Scientist: The target is the bacterial killer suppression protein HigA: MAKKIMQRIDDIEFAENLETLMKLPGNHHPLTGDRKGQFACDLVQPYRLIYRPVLNDTLLTNDSDNLIYSEITRVEIIEIVDYH

The starting minibinder is: PPLPAAMQRPNGNYYLEVNPADPLAASRVILGFAVVLLERAGLREDAAELRAIIESGNLNVEYEGDEIEEQREWRRRRQ

In silico complex, binder last:
Amino acid sequence: MAKKIMQRIDDIEFAENLETLMKLPGNHHPLTGDRKGQFACDLVQPYRLIYRPVLNDTLLTNDSDNLIYSEITRVEIIEIVDYH
Amino acid sequence: PPLPAAMQRPNGNYYLEVNPADPLAASRVILGFAVVLLERAGLREDAAELRAIIESGNLNVEYEGDEIEEQREWRRRRQ
């Protein structure tokens, strides 16, 4: 688990923006329902790292379909969850 | 004002800037927060392992799988 988390954090630091991050391995994807506006990527099954994009200190409360991913250069790390 | 590479929010979470100017400083702060998140998830042994890695100062990642060549080259330049 520790090594995978380090890899996921390193991926975030590698990426130029959210568009690039979403193309990296780890099954990065937007969430729906109660977590709309958040994103997940895989850690060690069944755990995932949950994060959300930040634009000019404004939390985007609209769905992820309205985001311009190439303009997002900042994410908030939220939690690690067992995603069963 | 410009935010640092990693900044703590009032709710206790951290921002991480994608492609930060000082990635090692950002990594220490975010990995320290990841220890807290592991503990909250009940993964105490994993949290202890990550904490020990942070304290050792060896934050370089050895990829054992899912990575691309650009990530390998970027990581080499960072070291």

Colleague: All structures here are computed, and every effect on binding comes from a calculated interface score rather than an experiment.

Scientist: What does V18F do? The binder's loop residue V18 rests against target I12, A15, E16, N17 and T73.

Colleague: It is expected to enhance affinity greatly, and this variant becomes the incumbent. The ring keeps those contacts and the backbone hydrogen bond to T73, and also reaches target L18, L21, I72, R74 and V75. It probably fills a largely hydrophobic pocket that valine leaves partly empty.

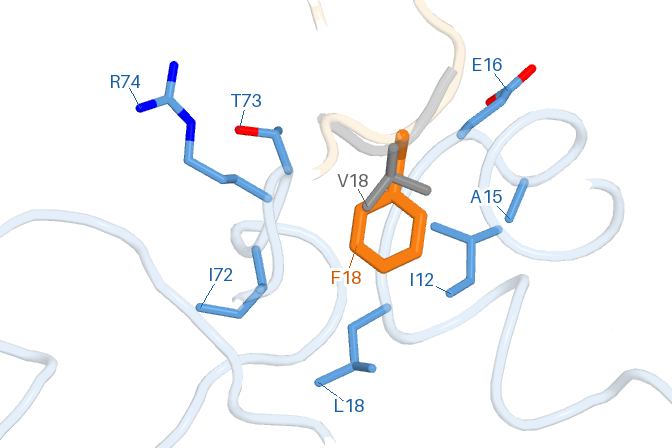
V18F beside target I12, A15, L18 and I72, with the old side chain gray, the new one orange and target residues blue. The close-ups each come from a single predicted structure, whose polar contacts are dashed; only those that persist from model to model count as bonds in the text.

Scientist: How about Y14E with E17L? In the binder's second strand, Y14 makes a backbone hydrogen bond to target I77, and E17 lies against target R74.

Colleague: The pair is far inferior by the score. Both contacts survive, so they don't explain it. Losing an aromatic side chain or the acid near R74 could matter, but the mutations aren't separated.

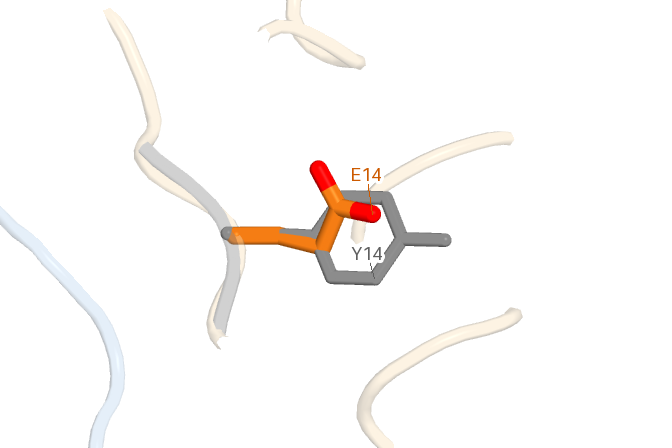
Y14E, with no target residue close enough to draw.

Scientist: And S27A, in the first helix? The serine hydrogen-bonds to target E13 through both backbone and side chain.

Colleague: The predicted effect is negative. Only the backbone bond remains, which suggests the hydroxyl is a useful partner for that carboxylate.

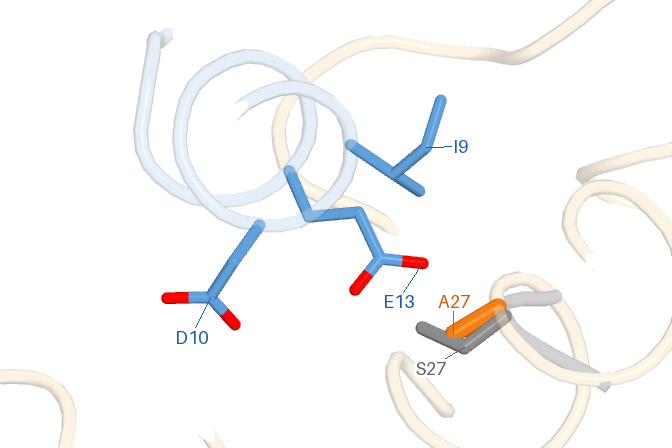
S27A with target I9, D10 and E13.

Scientist: What if E17A alone shortens the side chain touching target R74?

Colleague: That gives a poorer predicted binder. Alanine still touches R74 but, like leucine, offers it no opposite charge, which may be the cost.

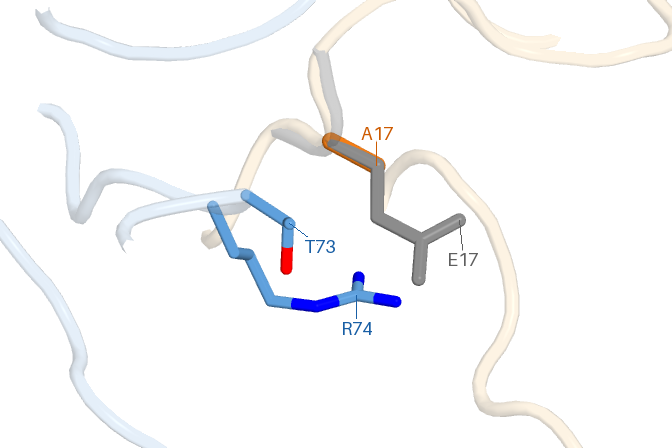
E17A with target T73 and R74.

Scientist: Binder V61 sits in a loop against target M6. How does V61T fare?

Colleague: It is predicted to diminish binding. Threonine still meets M6, but nearby binder Y63 loses its hold on that residue. A hydroxyl probably suits this nonpolar spot less than a methyl does.

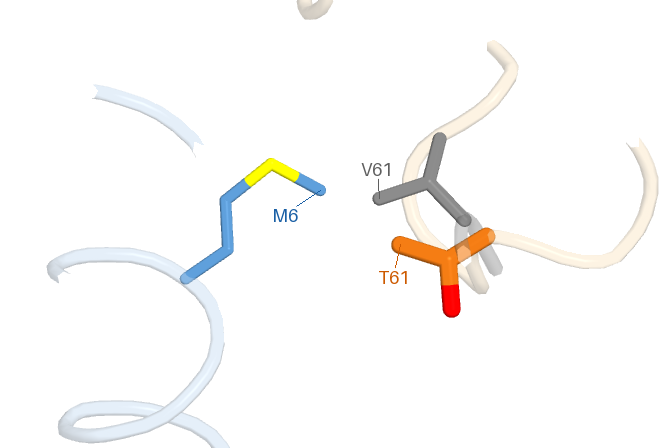
V61T with target M6.

Scientist: Suppose E17A, at the R74 contact, comes with R9L. In the binder's first strand, R9 forms a salt bridge with target E76 and lies near target R52.

Colleague: This variant is superior by the score and becomes the incumbent, carrying both mutations. L9 packs against E76 without the salt bridge, while A17 only grazes the target. Since E17A alone is unfavorable, R9L appears responsible, probably by relieving repulsion from R52.

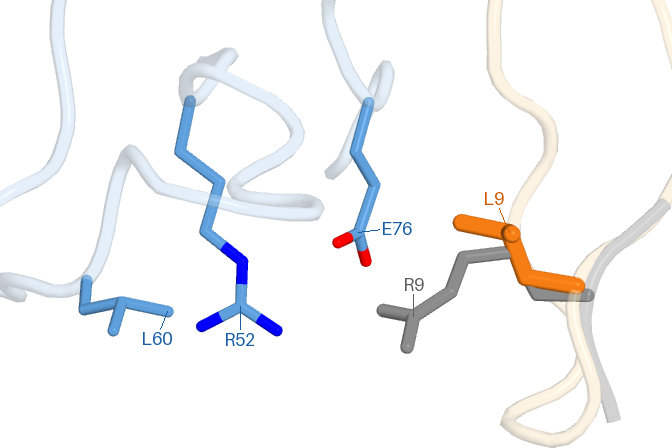
R9L with target R52, L60 and E76.

Scientist: What about F18L with I30L? Binder F18 occupies the pocket, and I30, in the first helix, touches target I9 and I77.

Colleague: Together they are expected to reduce affinity sharply. Leucine at 18 misses target L18 and I72, and leucine at 30 loses I77. Both stay hydrophobic, so size and shape probably matter, though either could dominate.

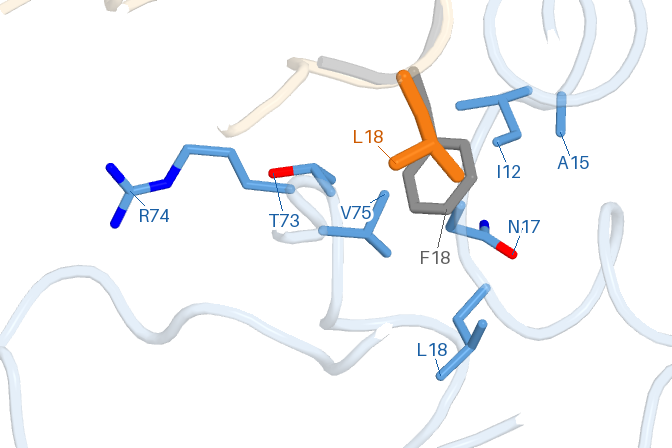
F18L with target I12, A15, L18 and V75.

Scientist: Does F18H with E70Q differ? Besides the pocket ring, it changes E70, which leans on target F14 from the third helix.

Colleague: It is a much poorer predicted binder than the incumbent. Histidine hydrogen-bonds to the backbone of target E13, F14 and A15 but abandons the deeper pocket, and Q70 makes no lasting contact. A polar ring may be a poor substitute, though it isn't tested alone.

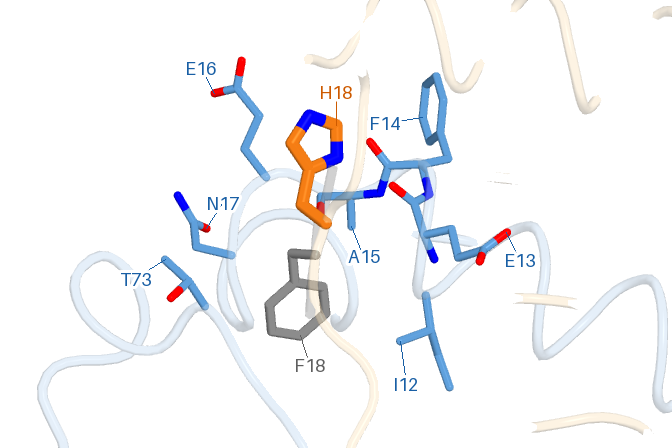
F18H with target I12, E13, F14 and A15.

Scientist: And L43I, where a binder loop meets target Y47?

Colleague: It is inferior by the score. Isoleucine keeps Y47 and adds target M1, but binder A41 loses target I80. Branching nearer the backbone may disturb the local fit.

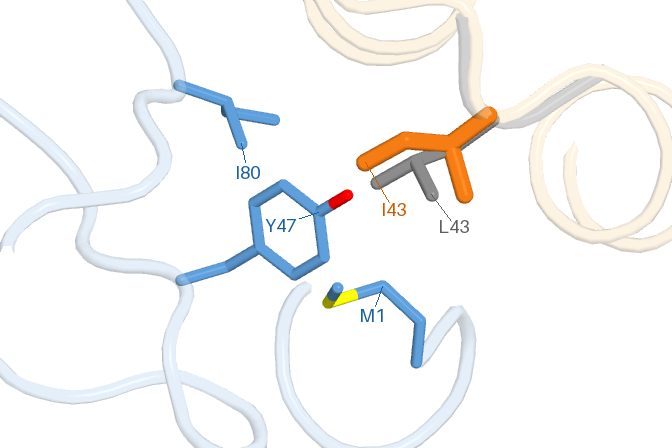
L43I with target M1, Y47 and I80.

Scientist: In the binder's second helix, E49 lies against target A2. What comes of E49L?

Colleague: It is predicted to boost binding, making this the new incumbent. Leucine keeps the A2 contact, while binder L43 gains target M1 and V61 gains target K3. A nonpolar side chain probably suits alanine's methyl better, although two salt bridges from the third helix drop out.

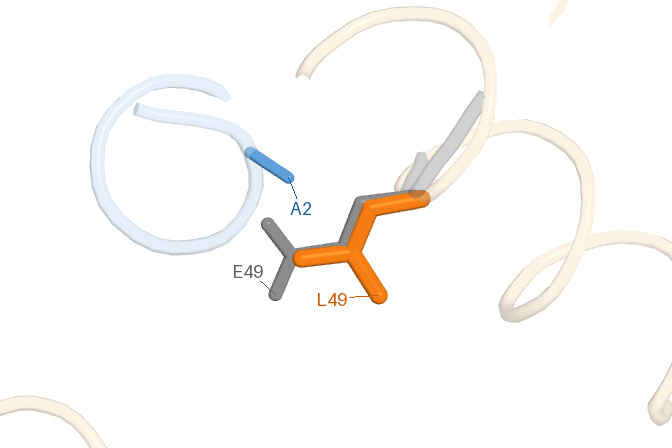
E49L with target A2.

Scientist: Take A34K with D66E. A34, in the first helix, skims target I5 and I80. Loop residue D66 forms salt bridges with target K4 and R8.

Colleague: The predicted effect is strongly negative, and the binder shifts position. K34 reaches target M6, I9 and D10, while E66 has no stable contact. Lysine may crowd a tight hydrophobic site, or the lost salt bridges may be to blame.

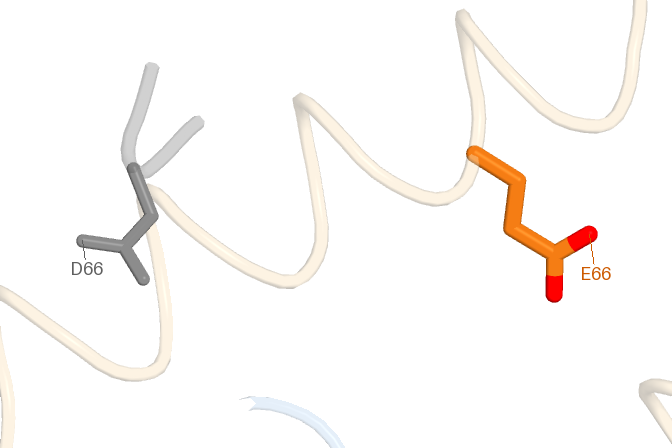
D66E, with the old binder overlaid on the new pose and no target residue near enough to draw.

Scientist: What of P20A with E67D, both in binder loops? P20 rests on target E13, and E67 brushes target Q7 and P25.

Colleague: They are predicted to diminish binding substantially. A20 keeps E13 and adds a backbone hydrogen bond, while D67 has no steady partner. Those changes explain little, though losing proline may loosen the loop carrying F18.

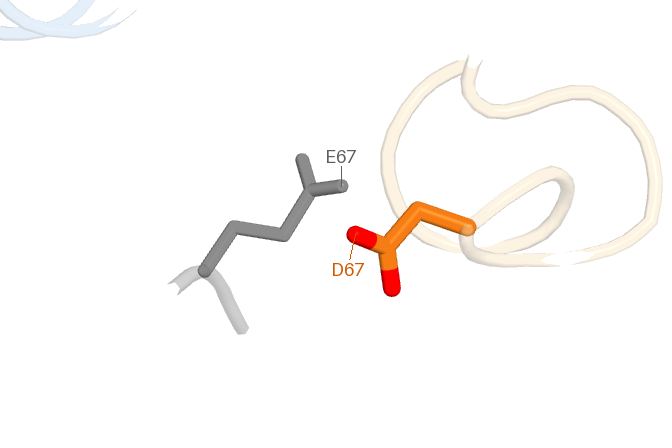
E67D, with the old binder overlaid on the new pose and no target residue within drawing range.

Scientist: Consider F18P with L49E, replacing the pocket ring and the leucine on target A2.

Colleague: That variant is far inferior by the score. E49 still touches A2, but proline retains only target E16 and T73, and without an amide hydrogen it loses the backbone bond. The emptied pocket probably adds to the cost of undoing E49L.

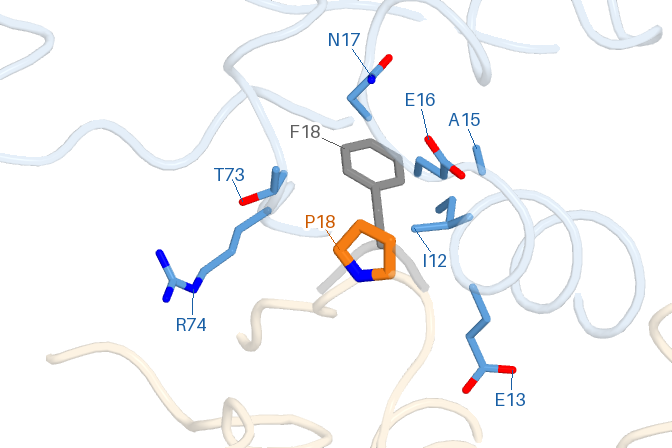
F18P with target I12, E16 and T73.

Scientist: How does W74R do? This tryptophan in the third helix covers target D10, E13 and F14.

Colleague: It is expected to reduce affinity considerably. Arginine keeps only F14 and forms no salt bridge with either acid. The broad ring seems to provide packing that charge cannot replace.

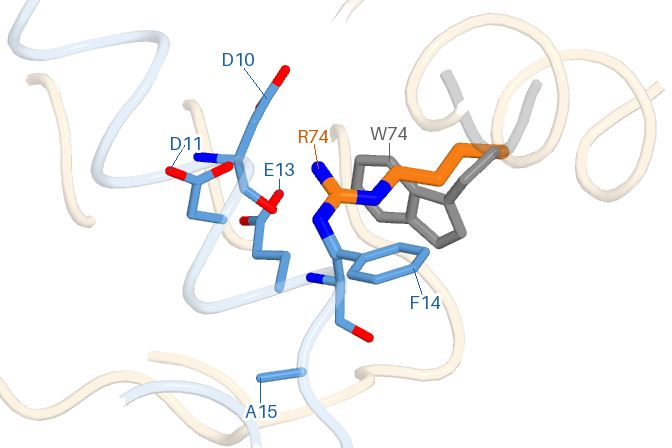
W74R with target D10, D11, E13 and F14.

Scientist: Its neighbor R75 only just reaches target D10. What about R75Q?

Colleague: The result is a much poorer predicted binder. Glutamine makes no consistent contact. So faint an original contact hardly explains this, but R75 bridges to D10 in several other variants, so its charge may matter.

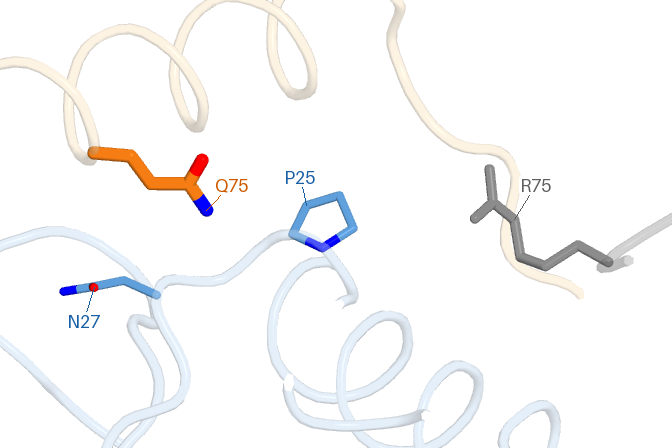
R75Q near target P25 and N27, with the old binder overlaid on the new pose.

Scientist: Suppose L43I joins I53G. Binder L43 now touches target M1 and Y47, and I53, in the second helix, touches target M6.

Colleague: The predicted effect is large and negative. I43 keeps only Y47, and glycine loses M6 and may weaken the helix. L43I is already unfavorable on an earlier incumbent, so I53G may not account for everything.

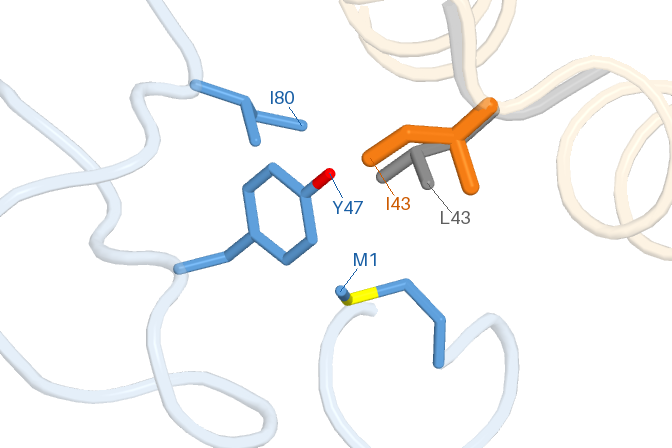
L43I with target M1, Y47 and I80.

Scientist: And E62S, at a binder loop position that grazes target K3?

Colleague: Predicted binding is essentially unchanged, so the incumbent stays. S62 hydrogen-bonds to K3 through its backbone, which suggests this side chain matters little.

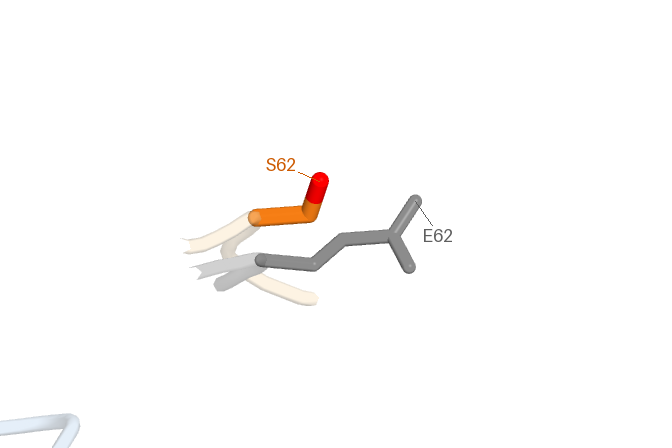
E62S, with no target residue close enough to show.

Scientist: What happens with F18N alone, replacing the ring that reaches target L18, L21 and I72?

Colleague: It is predicted to diminish binding severely. Asparagine merely skims target E13, T73 and R74, and the backbone bond disappears. This isolates position 18 and supports the inference that the pocket needs hydrophobic bulk.

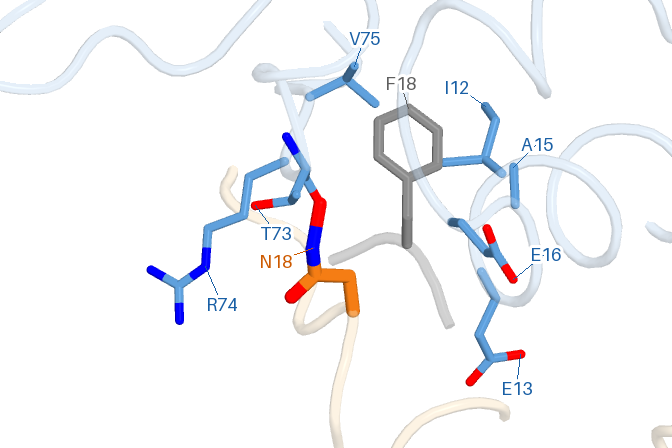
F18N with target I12, E13, T73 and R74.

Scientist: Which design is best overall?

Colleague: The incumbent carrying R9L, E17A, V18F and E49L. It is far superior to the start by the score, with a confidently predicted interface.

Its sequence is: PPLPAAMQLPNGNYYLAFNPADPLAASRVILGFAVVLLERAGLREDAALLRAIIESGNLNVEYEGDEIEEQREWRRRRQ

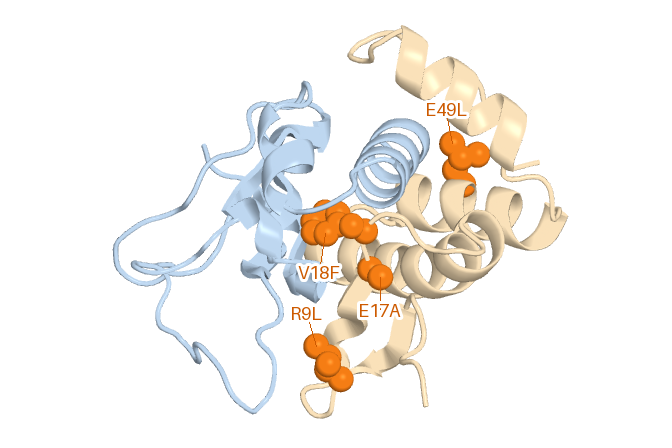
The final complex, with the target pale blue, the binder pale orange and the mutated side chains as orange spheres.

Scientist: So what does this target want from a binder?

Colleague: The predictions favor phenylalanine at binder position 18, filling the pocket around target I12, L18, L21 and I72, beside a strand whose backbone pairs with target V75 and I77. They favor leucine at 9, near target R52, and at 49, against target A2. Binder L43 and V61 are worth keeping, probably with I30 and I53, for nonpolar packing.

Along target D10, E13 and F14, the predictions favor tryptophan at 74, a serine hydroxyl at 27 and arginine at 75. Binder D66 supplies salt bridges to target K4 and R8, though its contribution isn't isolated. Position 62 tolerates serine, while E17A merely travels with R9L.

They argue against smaller or polar residues at 18, positive charge beside target R52, a hydroxyl at 61 against target M6, and probably a long, charged side chain at 34.